Our target is a bacterial Ada DNA repair metal-binding domain-containing protein, or possibly one domain of it: MVTTYLLEGPDGRPYRSSAPGVLGGHRRGRIYGRLDCPAALRAIARGGYVRNRVFFADEATAIAAGYRPCGVCLRHEYSAWKER

Our starting binder is a nanobody, numbered straight along the chain without an antibody scheme: EVQLLESGGGEVQPGGSLRLSCAASGFTVSDNLMSWYRQAPGKQREWVSTIDSGGTIDYAESVKGRFTISRDNAKNTLYLQMSSLRAEDTAVYYCAKLNLEALGLYVDLDSLFYWGQGTLVTVKP

Backbone model:
Amino acid sequence: MVTTYLLEGPDGRPYRSSAPGVLGGHRRGRIYGRLDCPAALRAIARGGYVRNRVFFADEATAIAAGYRPCGVCLRHEYSAWKER
Amino acid sequence: EVQLLESGGGEVQPGGSLRLSCAASGFTVSDNLMSWYRQAPGKQREWVSTIDSGGTIDYAESVKGRFTISRDNAKNTLYLQMSSLRAEDTAVYYCAKLNLEALGLYVDLDSLFYWGQGTLVTVKP
């Protein structure tokens, strides 16, 4: 069995992992959020988001890669991010 | 196991109406993002409408004001009420459920959803 997931690393480069990402990101907007963010899911359904979607192992990785938290689905993280 | 069974397709005159149904099993319709897609002969599958778990509804511009997506939680069924039908609405219509396990993968649109078998809608010239 070869199950590899393509994730984005802290340097913004892809790498293969045996575990799936737990956060999703929009490459162009540089925003990360929950995989099940309602706005993200609706965009996926319309087909326009799929090509720009990346995946992160954790929040620290997303932040290191230059992404900010979604102000809707990650409100606490977004508030903390704004205060830096 | 996820199953989606579409019904309600058929032939109609221009300006007519049809209601499509999608009976679901293996999951709860109201807890999930559900969509309708269609595919005309020789064309790629096209998004029609979505209702998410929170009840937020979106429509493709080409169907706004003519089509209404809804669901019946007691029957675990998704609906598409189609009105003012036109020749360009002729297509196979598919019910689709977002595949939550695919959310963490780089996959195409067809792999992100579970699909029904489709139901044919023909709008006569």

Let's walk around the site. The target offers a helical face carrying Leu41, Arg42, Ala45 and Arg46, with Val50 nearby, along with strand residues Tyr5, Arg53 and Phe55 and loop residues Leu35 and Asp36. The nanobody meets the helix with Leu33 from CDR1, Asp52, Thr56 and Asp58 from CDR2, and framework residues Tyr37 and Trp47. Its leucine-rich CDR3 spreads from the helix across the loop and strands.

Every structure and effect on binding here is a computed guess, presumably a reasonable one, and none is measured. Each round mutates the best design so far, which we'll call the parent sequence.

## Round 1: D52I

We begin with D52I, and the direction for predicted binding is sharply downward. In the parent sequence, Asp52 of CDR2 lies against the target's Arg42 and forms a salt bridge with it. Isoleucine offers that arginine no charge, and the mutant cannot be placed on the target with confidence. Losing the salt bridge is a likely cause.

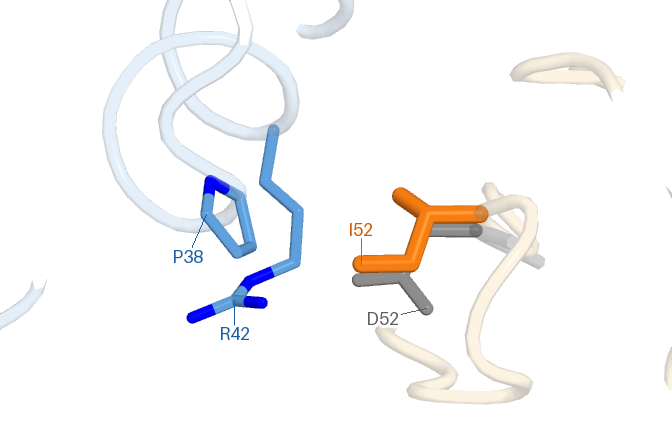
D52I beside target Pro38 and Arg42, with the old side chain gray, the new one orange and target residues blue. In every panel, a dashed line is a polar contact in that particular model; the description keeps to bonds found in a majority of the models.

## Round 2: V107M

Introduced into the binder, V107M gives a predicted affinity that is essentially conserved. Val107 in CDR3 only grazes the target's Val50, while the longer methionine reaches its Arg53 and Phe55. Meanwhile, the binder's Tyr106 loses its own contact with Phe55, so we may simply be trading one contact for another. We keep valine.

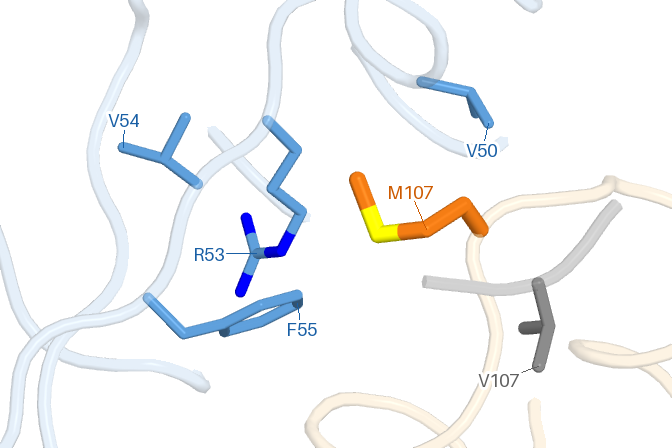
V107M with target Val50, Arg53, Val54 and Phe55.

## Round 3: I57T+L103P+Y106D

Under I57T+L103P+Y106D, binding is predicted to be worse. Ile57 in CDR2 has no steady partner, but in CDR3, Leu103 rests on the target's Leu35, Asp36 and Leu41, and Tyr106 on its Leu6, Val54 and Phe55. The mutant has no reliable bound arrangement. Proline could distort the loop, although we cannot single out any of the three mutations.

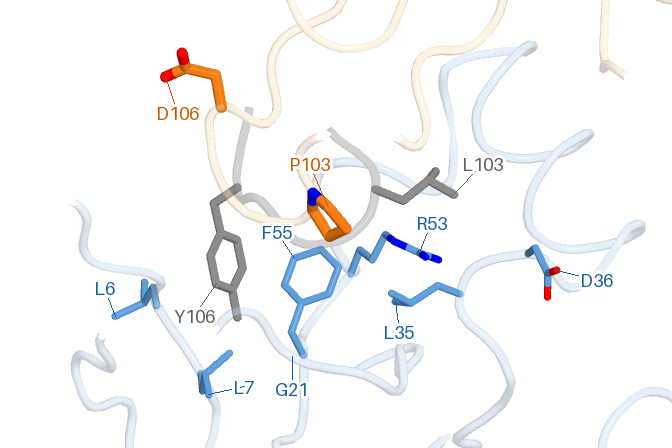
L103P and Y106D laid onto the parent's pose, near target Leu6, Leu35, Asp36 and Phe55.

## Round 4: L105E

Next is L105E, and modelled binding moves in neither direction. Leu105 in CDR3 leans on the target's Tyr5, and so does the glutamate. Its methylene groups may supply enough of the same nonpolar surface, despite the charged tip. The parent sequence stays as it is.

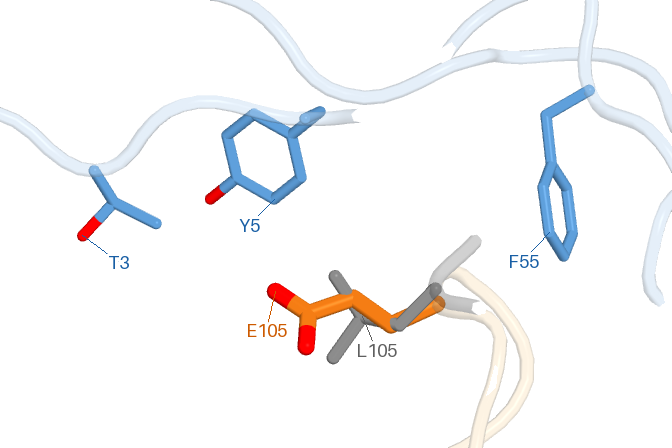
L105E near target Thr3, Tyr5 and Phe55.

## Round 5: L112V

Put L112V into the binder, and the expected affinity is about the same. Both side chains at this CDR3 position cover the target's Val50, so a smaller aliphatic group seems sufficient. Elsewhere, binder Leu100 picks up target Leu41, while binder Leu103 exchanges Leu35 and Leu41 for Ile44. We stay with leucine.

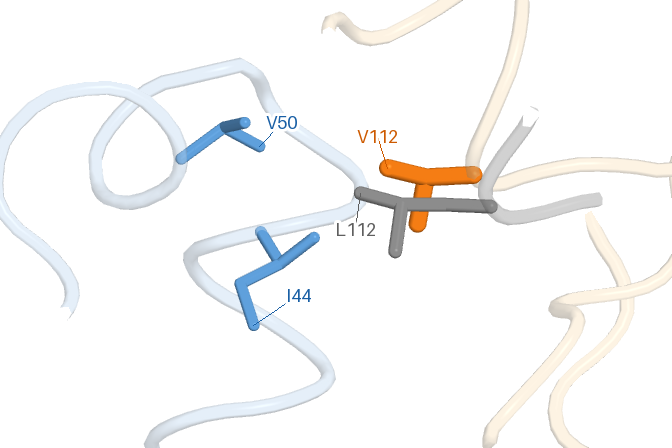
L112V beside target Ile44 and Val50.

## Round 6: T50Y

Under T50Y, computed binding is largely unaffected. Thr50 in CDR2 hardly reaches the target's Ala45, whereas tyrosine lies across Arg42, Ala45 and Arg46 and hydrogen bonds to Arg46. Other contacts appear too, but binder Asp52 stops packing against Arg42, and binder Tyr106 leaves Phe55. Perhaps the gains and losses cancel, and the mutation is not kept.

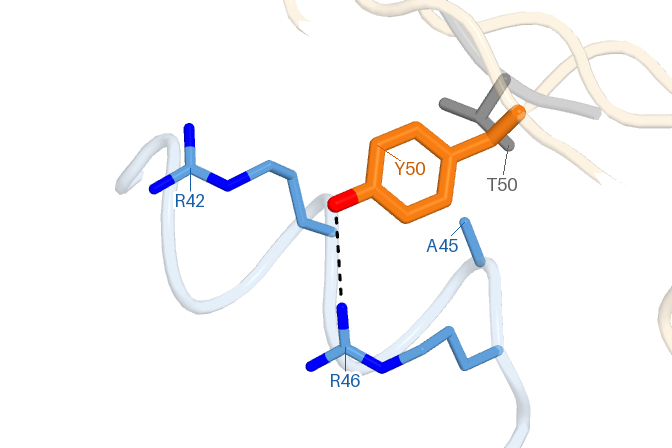
T50Y with target Arg42, Ala45 and Arg46.

## Round 7: T56S

For T56S, the predicted direction of binding is downward. Thr56 in CDR2 sits against the target's Arg42, and with serine there, the binder's placement becomes uncertain. Serine retains the hydroxyl but lacks the methyl group, which suggests that this small piece of carbon helps to seat the arginine or shape the loop. Threonine stays.

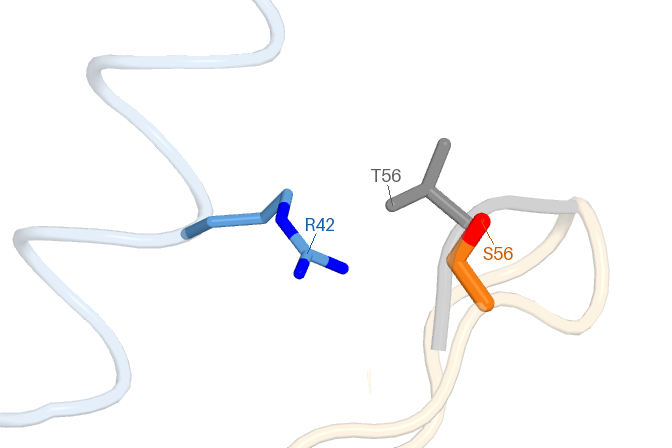
T56S next to target Arg42.

## Round 8: D58E

Introduced into the binder, D58E gives an improved predicted affinity. Asp58 in CDR2 already makes salt bridges with the target's Arg42 and Arg46. Glutamate preserves both and also packs against Arg42. The extra methylene plausibly lets the same charge reach its partners while adding contact surface. This becomes our parent sequence.

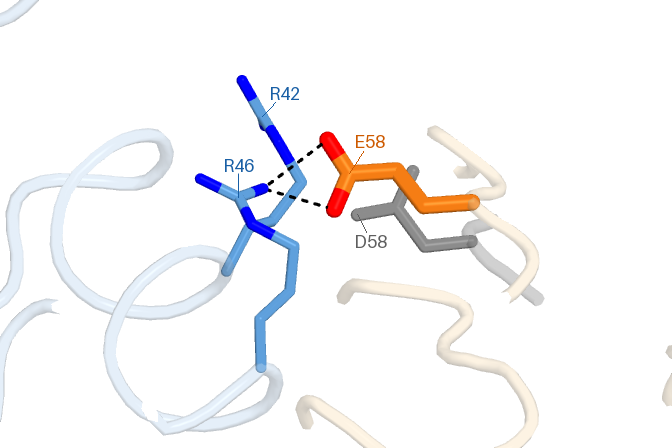
D58E with target Arg42 and Arg46.

## Round 9: Y106D

Under Y106D alone, binding is predicted to be better. In the current parent sequence, this CDR3 tyrosine rests on the target's Phe55, while aspartate only brushes Leu6 and Phe55. The contacts don't explain the gain. We carry Asp106 forward, and the result hints that the trouble in round 3 lies with the accompanying mutations, though the background differs.

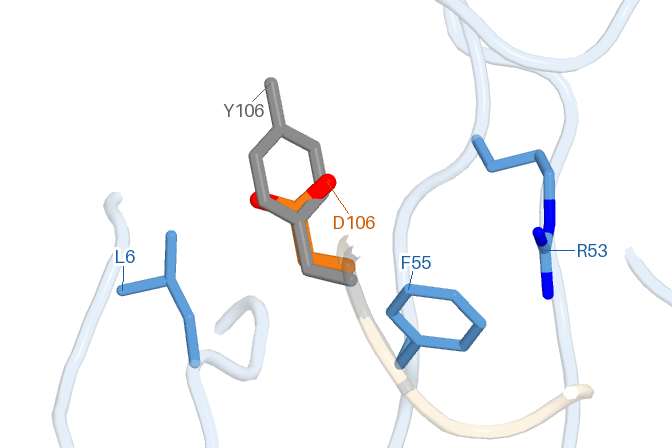
Y106D near target Leu6, Arg53 and Phe55.

## Round 10: S35A+D52T+D108S

Now take S35A+D52T+D108S, where modelled binding heads steeply downward. Ser35 in CDR1 and Asp108 in CDR3 make only glancing contact with the target, at Ala45 and Val50 respectively, while Asp52 holds its salt bridge to Arg42. No convincing complex emerges for the mutant. Given round 1, we can suspect the loss of Asp52, but this round doesn't isolate it.

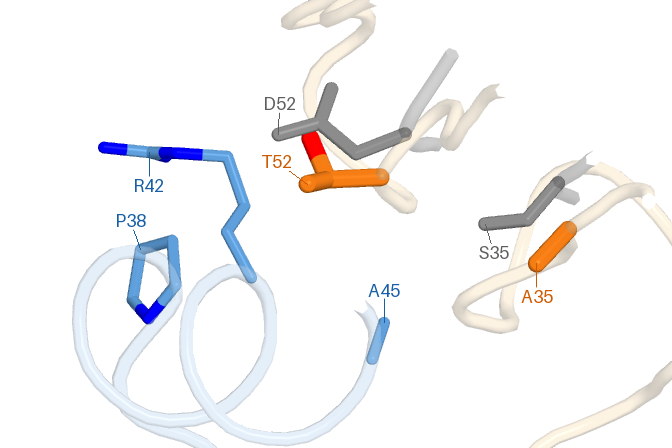
D52T and S35A with target Pro38, Arg42 and Ala45.

## Round 11: L112Y

With L112Y in the binder, the computed affinity is compromised. Leucine covers the target's Val50, but tyrosine gives that up and merely skims Ile44. Binder Leu103 also loses its hold on target Leu35, Asp36 and Leu41. New contacts, including a salt bridge from binder Asp106 to target Arg16, evidently don't compensate. Since valine is tolerated here, the ring may be too bulky. We retain leucine.

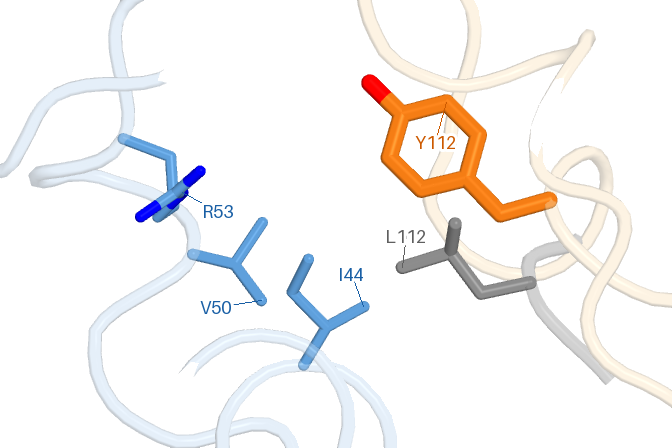
L112Y beside target Ile44, Val50 and Arg53.

## Round 12: D106R

Under D106R, expected binding is about unchanged. Aspartate has only faint contact with the target's Leu6 and Phe55, and arginine ends up near the target's Arg27, a like charge. Reversing the charge costs nothing evident, so this position may be exposed enough to suit either charged side chain. Asp106 remains in the parent sequence.

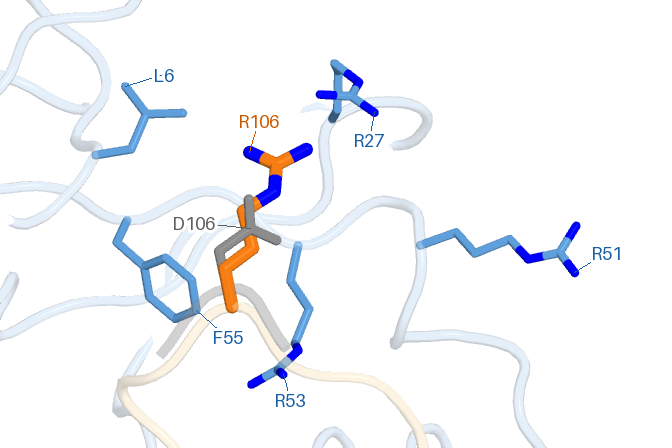
D106R with target Leu6, Arg27, Arg51, Arg53 and Phe55.

## Round 13: D52Q

For D52Q, predicted binding points far downward. The parent's aspartate pairs with the target's Arg42, and with glutamine we get no trustworthy placement. Glutamine can hydrogen bond, but it is longer and neutral. Every replacement we have seen here removes the charge and comes with a large predicted loss, which argues that polarity alone is not enough.

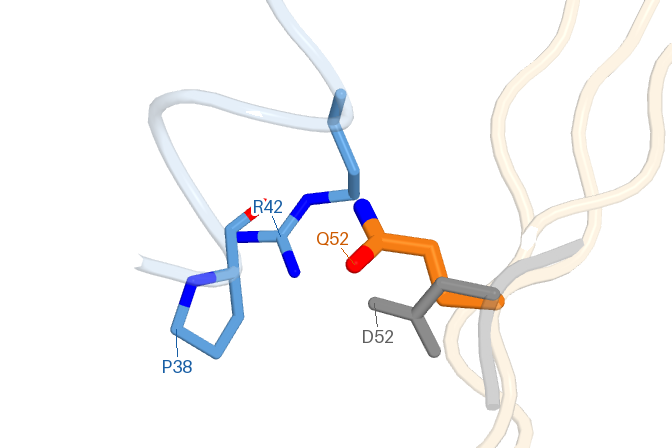
D52Q laid onto the parent's pose, beside target Pro38 and Arg42.

## Round 14: L100M+G104A+V107L

Introduced together into CDR3, L100M+G104A+V107L give an improved modelled affinity. Met100 settles against the target's Leu41, which leucine scarcely reaches. Ala104, like the glycine, makes only light contacts, now including target Tyr5, Pro20 and Gly21. Leu107 grazes Val50 much as valine does, and binder Asp106 gains packing against target Phe55.

The flexible methionine is an attractive explanation, but none of these mutations is tested alone. All three enter the parent sequence.

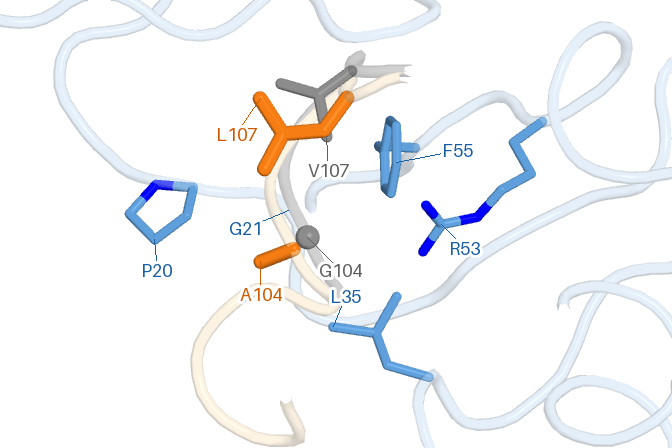
G104A and V107L with target Pro20, Gly21, Leu35, Arg53 and Phe55.

## Round 15: L33V

Under L33V, binding is predicted to be much worse. Leu33 in CDR1 spans the target's Leu41 and Arg42, while the shorter valine reaches only Leu41. Binder Trp47 also loses target Ala45, although binder Ser35 and Tyr37 gain hydrogen bonds to the target's backbone. Leucine's reach probably helps to hold Arg42 and keep the helix seated, and we leave it in place.

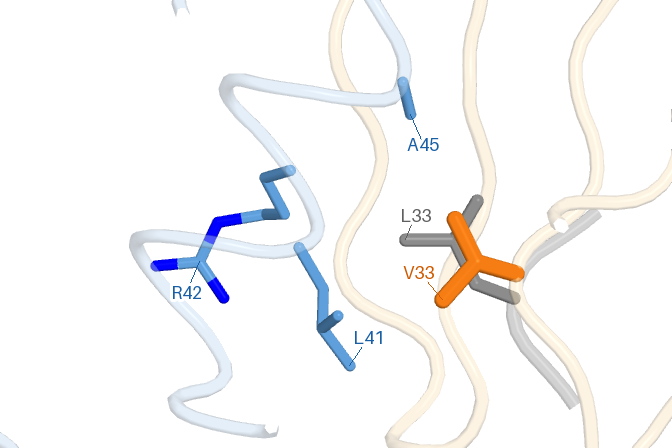
L33V beside target Leu41, Arg42 and Ala45.

## Round 16: L105F

With L105F, the direction for computed binding is downward. Both residues lie against the target's Tyr5 and make a backbone hydrogen bond to its Arg53. What disappears is the neighboring contact between binder Asp106 and target Phe55. Glutamate is tolerated here in an earlier parent, so the rigid ring may be nudging the loop aside. We keep leucine.

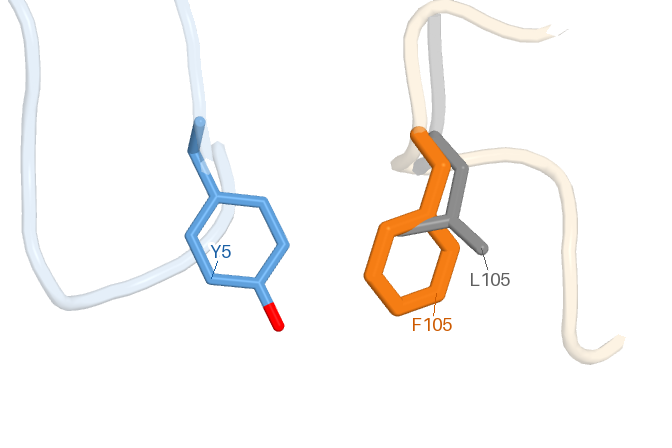
L105F next to target Tyr5.

## What this target wants

The best design comes from round 14 and carries D58E+L100M+G104A+Y106D+V107L, with predicted binding far better than at the start.

Here is its sequence: EVQLLESGGGEVQPGGSLRLSCAASGFTVSDNLMSWYRQAPGKQREWVSTIDSGGTIEYAESVKGRFTISRDNAKNTLYLQMSSLRAEDTAVYYCAKLNMEALALDLDLDSLFYWGQGTLVTVKP

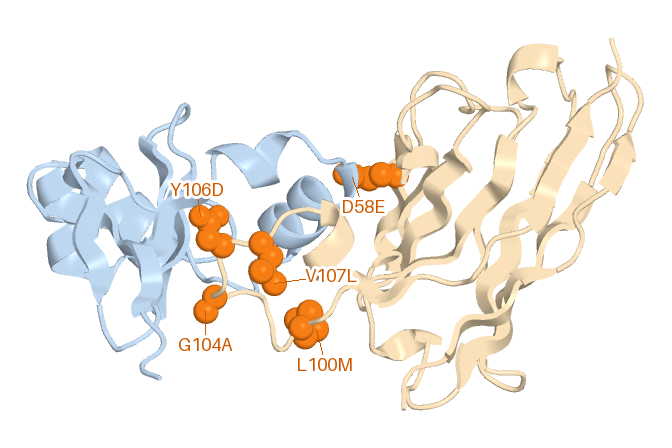
The whole final complex, with the target pale blue, the binder pale orange and side chains that differ from the start as orange spheres.

So what do the predictions favor? Above all, they favor a close, acidic setting for the target's Arg42 and Arg46. On the binder, that means aspartate at 52 and glutamate at 58, with Leu33 and Thr56 fitted against Arg42. Framework Tyr37 and Trp47 also meet this helix, though neither is varied here.

In CDR3, the favored design lays nonpolar side chains on the target: Leu98 and Met100 on Leu41, Leu103 around Leu35, Leu105 on Tyr5, Leu112 on Val50 and Phe113 on Ala45. The backbone at binder positions 103 and 105 hydrogen bonds to target Arg53. There is some freedom, since 112 accepts valine, 105 accepts glutamate, and 106 does about equally well with aspartate or arginine.

The predictions advise against neutralizing binder position 52, shortening 33 or 56, and putting aromatic rings at 105 or 112. Extra contacts alone, as with tyrosine at 50, need not improve predicted binding. What they favor most consistently is preserving both the charge pairing and the snug packing around the target's Arg42.